Mutating an antibody Fv against a Bacteroidales DUF3853 family protein

The target, a DUF3853 family protein from Bacteroidales or possibly one domain of it: MNIDELKQKPVAMMTGEELSFLIDSRMATWATEIASLSQRRIYYGIEGIAQIFGCSVPTANRIKKSGVIDDAITQIDRQIVIDGNLALELAKKAGTIKVKGDNKAHEV

The starting antibody Fv, with VH and VL each numbered sequentially: VH: QVHLVQSGAEVKEPGSSVTVSCKASGGSISNYVVSWVRQAPGQGLEWMGGISPSEGIATSAQRFQGRVTFTADESTTTVYMDLSSLRSDDTAVYYCAREALPALIIHGRPLFDPFDSWGQGTLVTVSS VL: EIVMTQSPATLSLSSGERATLSCRASRSIDNDLAWYQQKPGQAPRLLIYDASTRATGFSARFAGSGSGTEFTLTISSLQSEDSAIYYCQQYKDIYSLTFGQGTKVEIK

Co-folded model of the target and the binder:
Amino acid sequence: MNIDELKQKPVAMMTGEELSFLIDSRMATWATEIASLSQRRIYYGIEGIAQIFGCSVPTANRIKKSGVIDDAITQIDRQIVIDGNLALELAKKAGTIKVKGDNKAHEV
Amino acid sequence: QVHLVQSGAEVKEPGSSVTVSCKASGGSISNYVVSWVRQAPGQGLEWMGGISPSEGIATSAQRFQGRVTFTADESTTTVYMDLSSLRSDDTAVYYCAREALPALIIHGRPLFDPFDSWGQGTLVTVSS
Amino acid sequence: EIVMTQSPATLSLSSGERATLSCRASRSIDNDLAWYQQKPGQAPRLLIYDASTRATGFSARFAGSGSGTEFTLTISSLQSEDSAIYYCQQYKDIYSLTFGQGTKVEIK
């Protein structure tokens, strides 16, 4: 049974088996999309920024101070909360290039 | 451990240009921003700008724009500073310095941070 | 441009005394401050970064403190090898680094 063929078929011409298959396939697709959306990566503090960009805390401070991800940051009490996906998108739009170092220990 | 070795001292005439080289040994500098800092005799430190060798992107401090150019040759692990239209007040020791953090480029410019490795310095004397 | 002002210009103390060096910024730089030590005929050495984090190879006698606009470098028991010029440097403005004019520490 081919999902692409069923998508082109009028519902009135579908068998119960075909309709069930289409519904199951569409629900699996939606479940995948919903799981992706509900897996929003929310990060906290400067350490969270470091995790988002795969960098040291000092480098994360540099990214924050640049203002490039400000729209992804929300101040809540004494902590910042970062939308990880939005932060990466904003950095990409700003043409942000993070060059990987020779040795991670050397950064500290 | 990276070591930064600079070219030798130079004596220049006013109005001429100078090129100071900075070569890395024991490691690479291409993944880091390399800055240039100068120090006139008996004076403090003055940041001139720097370059990301791997990205080929440089920024000069405002007061040197139009006179200083930074370039890099990754095949020789060497960075260069070219200063033109020399004046007597350009007499100084010129240092190259590598930043502690891997290069970060935002809006087409390298971000700069503290320097954990320094070259030995190159004295450039501009005769008056 | 952020102006960094150091005081005193010269600090003459006996061995074993506590040295206190000040660095003031013309506007808040949070904790984005480094200290460098420069001995005669030598390149500067990174001593402290992030206002209070000591670089590798320096004794616990060196301590940095402060945030915002006022910063202090303290040498708790001054030794002859500490005779040098000390520079503060801001990196809050990530596109334009500026140094203080230096404080010379001497042993009398």

The site combines a helical stretch of the target, including Pro58, Arg62, Ile63, Lys65 and Ser66, with Val68 and a mostly loop segment from Ala94 to Asp102. At the start, CDR-H3 makes most of the contacts: VH Leu104 rests against target Arg62, Ile63 and Lys98, while VH Ala103, Ile105 and His107 form backbone hydrogen bonds with target Val99, Ile97 and Ala94. VL Asp32 adds a salt bridge to target Lys65.

Every structure and outcome here is computed, and none has been measured in the laboratory. Each candidate is compared with its parent, the best design up to that point.

1. What happens with VH Glu55Arg/Leu101Pro and VL Tyr49Gln? The candidate ranks far lower and is dropped. In the parent, VH Glu55 in CDR-H2 lies against target Ile97 and Val99, VH Leu101 in CDR-H3 meets target Pro58, and the framework residue VL Tyr49 has no consistent contact. Afterwards the model cannot place the antibody reliably. The charge reversal or a proline constraining CDR-H3 could be responsible, but the three mutations cannot be separated.

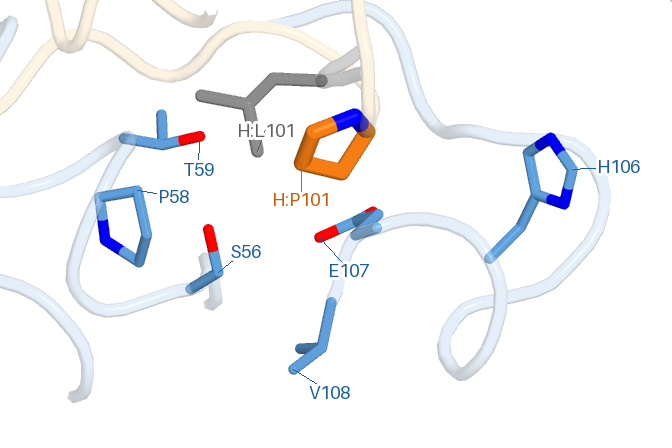
VH Leu101Pro laid onto the parent's pose near target Pro58, Thr59 and His106, with the old side chain gray, the new one orange and target residues blue. In every panel, a dashed line is a polar contact in that particular model; the description keeps to bonds found in a majority of the models.

2. How does VH Pro102Phe/Leu111Val, both in CDR-H3, fare? It ranks higher and becomes the parent. VH Pro102 touched only target Gly101; phenylalanine keeps that contact, reaches target Asp102 and hydrogen-bonds through its backbone to target Arg62. VH Val111 settles against Arg62, which leucine only grazed. A broader side chain and a backbone freed from proline's ring may help, though either mutation could account for the gain.

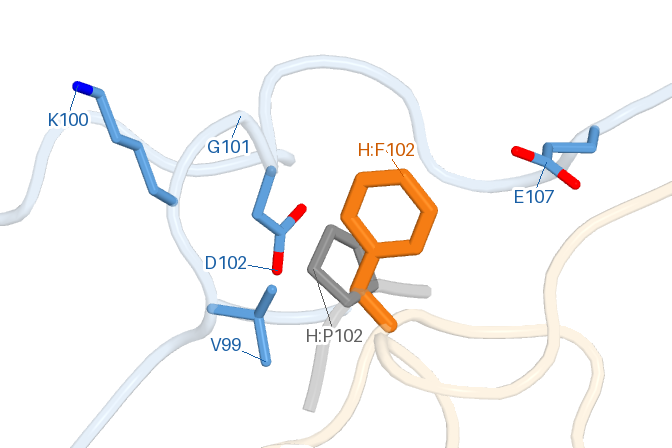
VH Pro102Phe beside target Val99, Lys100, Gly101 and Asp102.

3. What does VH Ile106Asn do in the middle of CDR-H3? It is predicted to diminish binding sharply, and the parent stays. The isoleucine only brushes target Arg62, Ile63, Ser66, Val68 and Thr96, yet with asparagine no dependable pose emerges. Light contacts can matter: a polar amide probably suits this partly hydrophobic patch poorly, or alters the loop's shape.

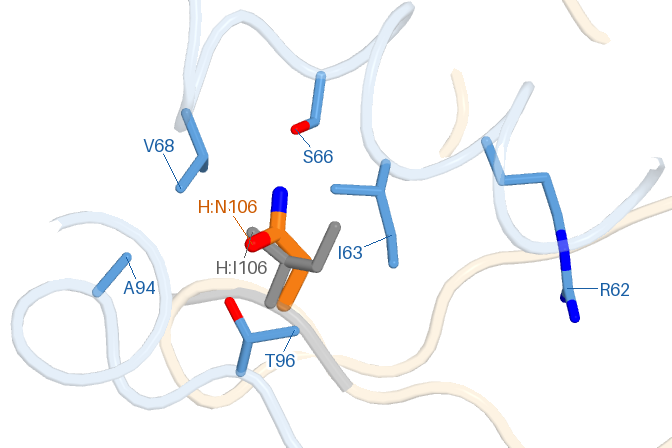
VH Ile106Asn laid onto the parent's pose among target Arg62, Ile63, Ser66, Val68 and Thr96.

4. Where do VH Arg98Ile/Leu101Phe and VL Tyr91Phe, in the two CDR3 loops, leave the design? It ranks lower, so none is kept. VH residue 98 loses a faint contact with target Glu107. VH Leu101 reached target Pro58, Arg62 and His106, whereas phenylalanine retains only Pro58. The antibody shifts: VL residue 91 loses its backbone hydrogen bond to target Lys65 and VL Ile94 leaves target Ser66, although VL Asn31 gains a hydrogen bond to Lys65. The rigid ring at VH 101 may fit less well, but it is not tested alone.

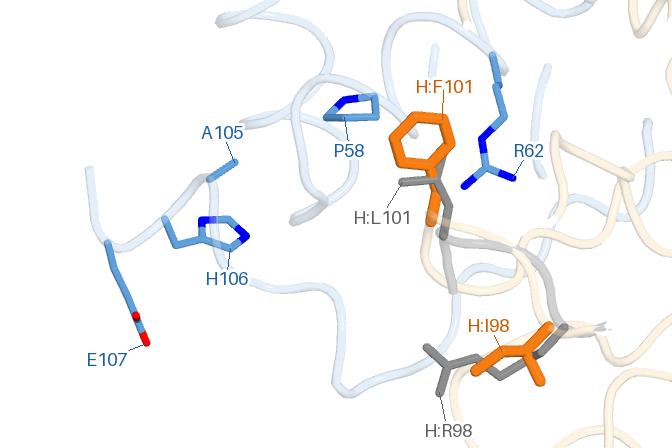
VH Leu101Phe and Arg98Ile with target Pro58, Arg62, His106 and Glu107.

5. What comes of VH Asn31Asp in CDR-H1? This mutation is predicted to boost binding and is carried forward. In the current parent the asparagine has no consistent contact, but aspartate sits against target Val99, and VH Phe102 now reaches that valine too. A negative charge may suit a loop containing target Lys98 and Lys100, although no salt bridge appears.

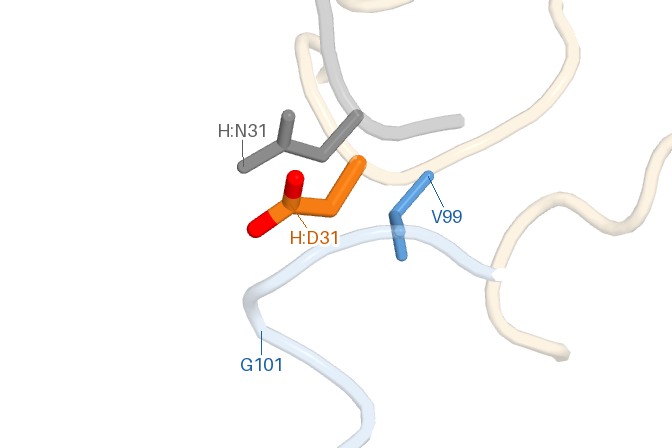
VH Asn31Asp near target Val99 and Gly101.

6. And VH Ile105Asn, in CDR-H3? The candidate falls far below the parent and is discarded. VH Ile105 pairs its backbone with target Ile97 and packs against that residue; with asparagine, the complex has no trustworthy arrangement. Asparagine can make the same backbone bond in principle, so the likely explanation is that the hydrophobic, branched side chain helps hold this pairing in place.

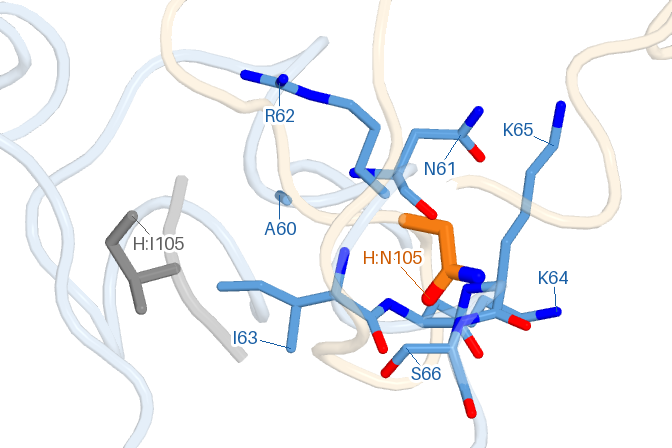
VH Ile105Asn laid onto the parent's pose, with target Ala60 through Ser66 drawn.

7. What follows from VH His107Arg/Pro114Tyr and VL Lys92Gln, all in CDR3 loops? The trio is predicted to bind better and forms the new parent. VH Arg107 keeps histidine's backbone bond to target Ala94 and trades packing there for contact with target Val68 and a hydrogen bond to the backbone of Ser66. VL Gln92 meets target Lys65, which the lysine did not, perhaps because like charges no longer repel. VH residue 114 makes no lasting contact in either form, while VH Ile106 and Val111 gain packing on target Ser66 and Arg62, respectively. The credit belongs to the set.

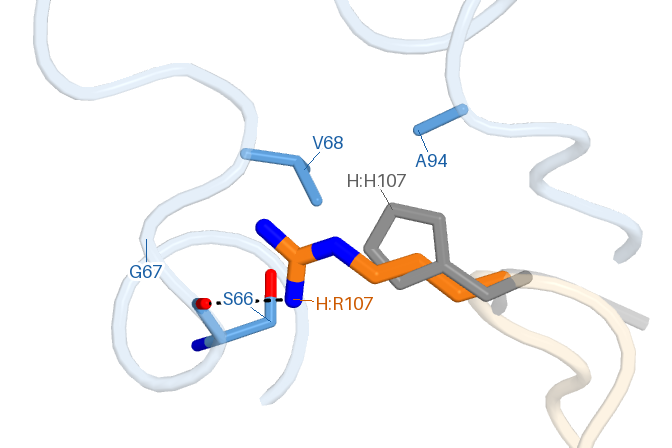
VH His107Arg with target Ser66, Gly67, Val68 and Ala94.

8. How does the design respond to VH Val111Asp in CDR-H3? It ranks far lower, and valine stays. Aspartate replaces packing on target Arg62 with a salt bridge, but VL Gln92 loses target Lys65, and VL Ile94 loses both Lys65 and Ser66. VH Asp113 is already beside Arg62, so a second acid may crowd the charges and unsettle the neighboring VL contacts. A new salt bridge does not guarantee a better interface.

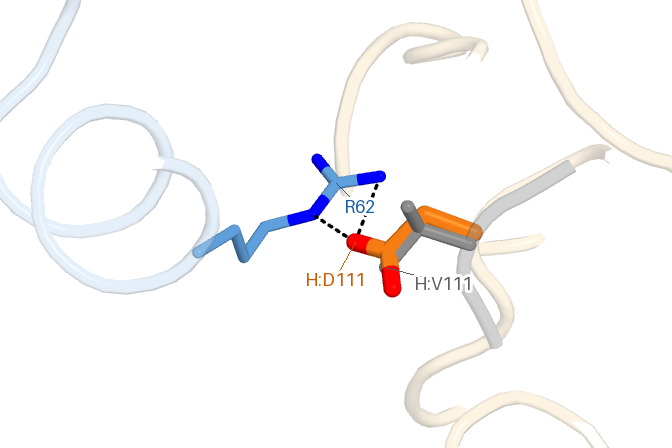
VH Val111Asp beside target Arg62.

9. What about VH Asp31His/Asp113Gly, spanning CDR-H1 and CDR-H3? Predicted binding drops steeply, and the pair is rejected. Residue 31 exchanges target Val99 for packing on Lys100 and a hydrogen bond to its backbone. Glycine gives up the salt bridge from VH Asp113 to target Arg62. VH Phe102 also loses target Val99, and VH Leu104 loses Lys98. Removing two acids facing a basic surface plausibly hurts, though their shares are unknown.

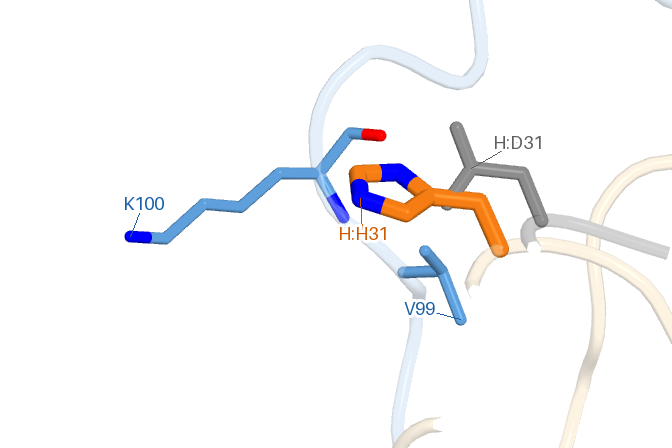
VH Asp31His near target Val99 and Lys100.

10. What does VL Tyr91Phe in CDR-L3 do by itself? The ranking is essentially unchanged, so the parent keeps tyrosine. Both residues hydrogen-bond to target Lys65 through their backbone, which needs no ring hydroxyl. This suggests that the VH mutations drove the decline in candidate 4, although that parent was different.

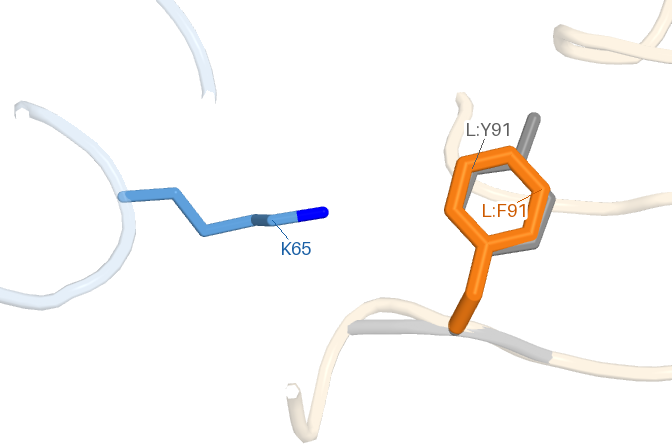
VL Tyr91Phe beside target Lys65.

11. How does VH Tyr32Gln/Glu99Asp, in CDR-H1 and CDR-H3, compare? It ranks higher and takes over as parent. Neither position holds a consistent target contact in the previous parent or in this candidate, and VL Gln92 even loses its packing on target Lys65. The contacts do not explain the gain; an effect on loop shape is only a guess.

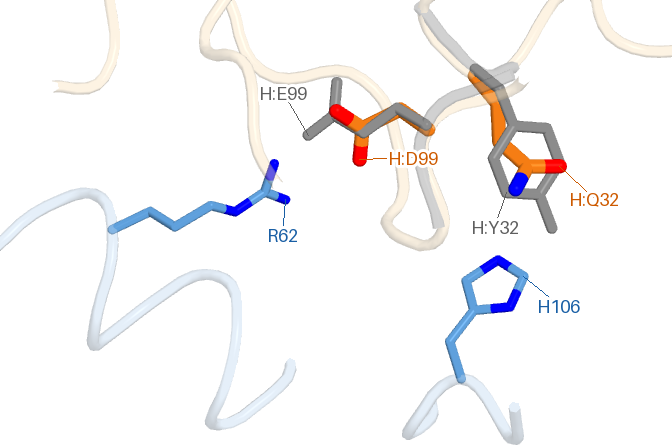
VH Glu99Asp and Tyr32Gln with target Arg62 and His106.

12. What results from VH Ile105Val/Ile106Tyr/Asp116Gly, all within CDR-H3? The candidate is predicted to bind far worse and is set aside. In the parent, VH Ile105 pairs with target Ile97, VH Ile106 rests on target Ser66, and VH Asp116 has no steady partner. The mutant cannot be positioned with confidence. Shortening one isoleucine and enlarging the other may spoil a close fit, but the glycine could also loosen the loop's base.

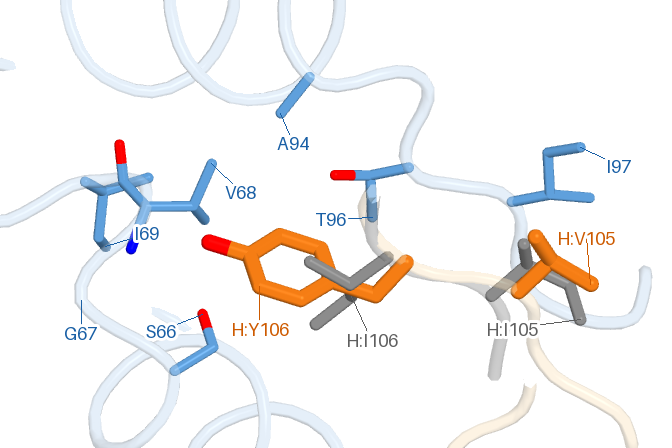
VH Ile106Tyr and Ile105Val laid onto the parent's pose near target Ser66, Val68, Thr96 and Ile97.

13. What is the effect of VH Leu101Gln in CDR-H3? It ranks lower, and leucine remains. Glutamine still touches target Arg62 but loses Pro58; VH Asp113 also loses packing on Arg62, and VL Asp32 on target Lys65. A polar amide probably covers the proline ring less well. Together with the phenylalanine in candidate 4, this suggests that both shape and hydrophobicity count here.

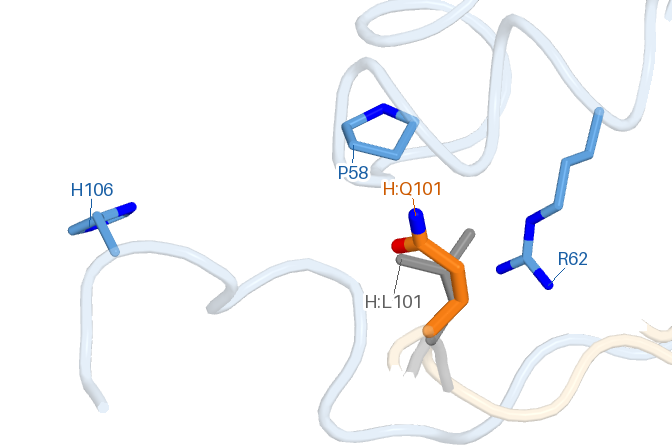
VH Leu101Gln with target Pro58, Arg62 and His106.

14. Where does VH Ser54Ile in CDR-H2, combined with VL Ser96His in CDR-L3, land? It is about level with the parent and is not adopted. Neither position engages the target consistently before or after, so the larger side chains apparently find nothing to work with.

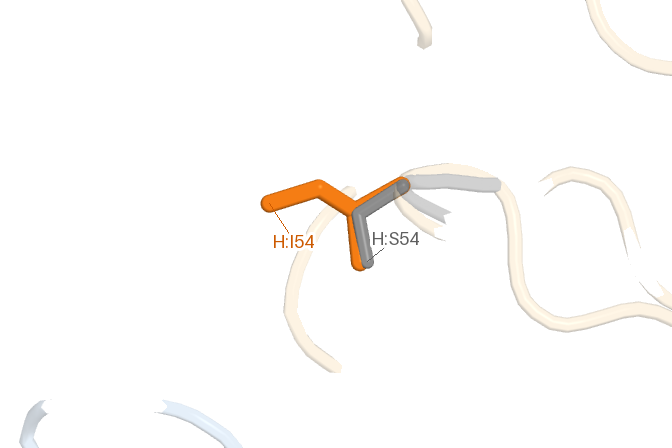
VH Ser54Ile, with no target residue near enough to be drawn.

15. What happens with VH Asp31Gly/Ile106Glu, in CDR-H1 and CDR-H3? The pair ranks far lower and is left behind. The parent sets VH Asp31 against target Val99 and VH Ile106 against target Ser66, whereas the candidate has no reliable pose. Both changes could contribute, but the result with asparagine at 106 makes a charged glutamate there a reasonable suspect.

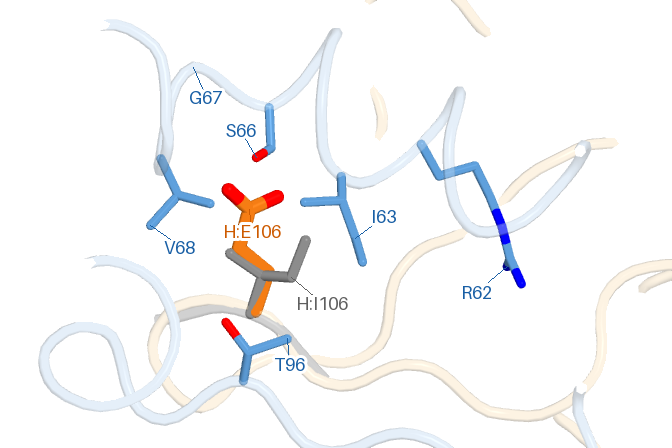
VH Ile106Glu laid onto the parent's pose near target Arg62, Ile63, Ser66 and Val68.

16. How does VH Phe102Glu/Asp116Phe, both in CDR-H3, turn out? It is predicted to diminish binding, and the parent stands. VH Glu102 keeps the backbone bond to target Arg62, hydrogen-bonds to Thr59, and both packs and forms a salt bridge with Lys98, but gives up target Val99 and Asp102. The pose moves, with VH Asp31 leaving target Val99 and VH Leu104 leaving Lys98. The polar gains may not repay the lost packing, although VH residue 116, without a steady contact in either form, could act indirectly.

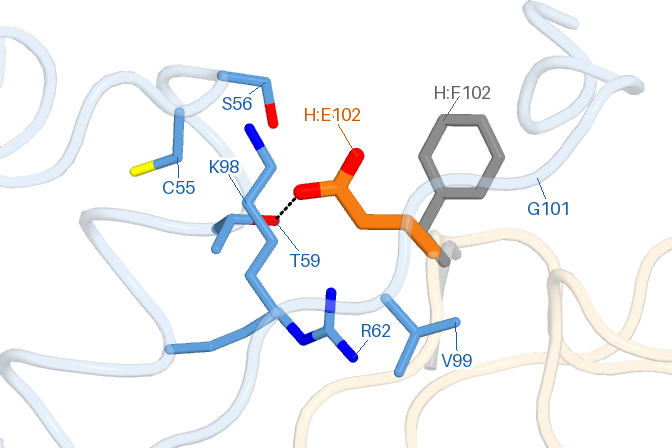
VH Phe102Glu with target Thr59, Arg62, Lys98 and Val99.

The best design overall is candidate 11, which ranks far higher than the start and has a confidently predicted interface. It carries VH Asn31Asp/Tyr32Gln/Glu99Asp/Pro102Phe/His107Arg/Leu111Val/Pro114Tyr and VL Lys92Gln.

Its sequence: VH: QVHLVQSGAEVKEPGSSVTVSCKASGGSISDQVVSWVRQAPGQGLEWMGGISPSEGIATSAQRFQGRVTFTADESTTTVYMDLSSLRSDDTAVYYCARDALFALIIRGRPVFDYFDSWGQGTLVTVSS VL: EIVMTQSPATLSLSSGERATLSCRASRSIDNDLAWYQQKPGQAPRLLIYDASTRATGFSARFAGSGSGTEFTLTISSLQSEDSAIYYCQQYQDIYSLTFGQGTKVEIK

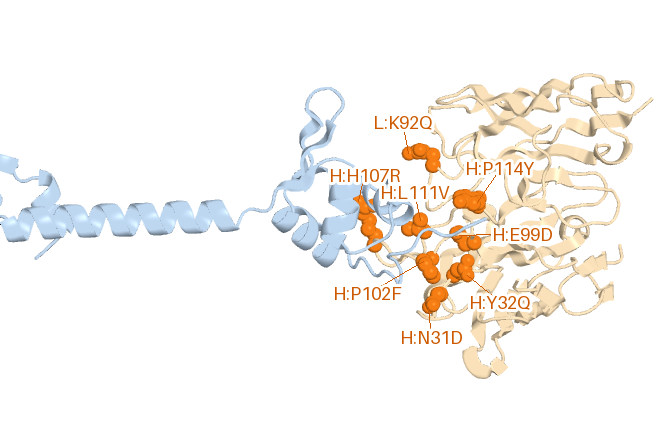
The final complex, with the target pale blue, the antibody pale orange and the side chains that differ from the start as orange spheres.

What does this target want from a binder? The predictions favor a largely hydrophobic CDR-H3 bridging its helix and loop. VH Leu101 covers target Pro58 and Arg62, VH Phe102 reaches target Val99 and Asp102, and VH Leu104 lies across target Thr59, Arg62, Ile63 and Lys98. Isoleucines are favored at VH 105 and 106, against target Ile97 and Ser66, followed by VH Arg107 bonding to the backbone at target Ser66 and Ala94.

Around that core, the models favor aspartate at VH 31, and a small nonpolar VH Val111 alongside one acid, VH Asp113, at target Arg62. VL Asp32 supplies the salt bridge to target Lys65, supported by VL Ile94 and the backbone of VL 91, where either tyrosine or phenylalanine serves. The predictions argue against polar replacements at VH 101, 105 and 106, against an acid at VH 111 and, less certainly, against one at VH 102: a salt bridge bought at the cost of existing packing ranks lower both times it appears.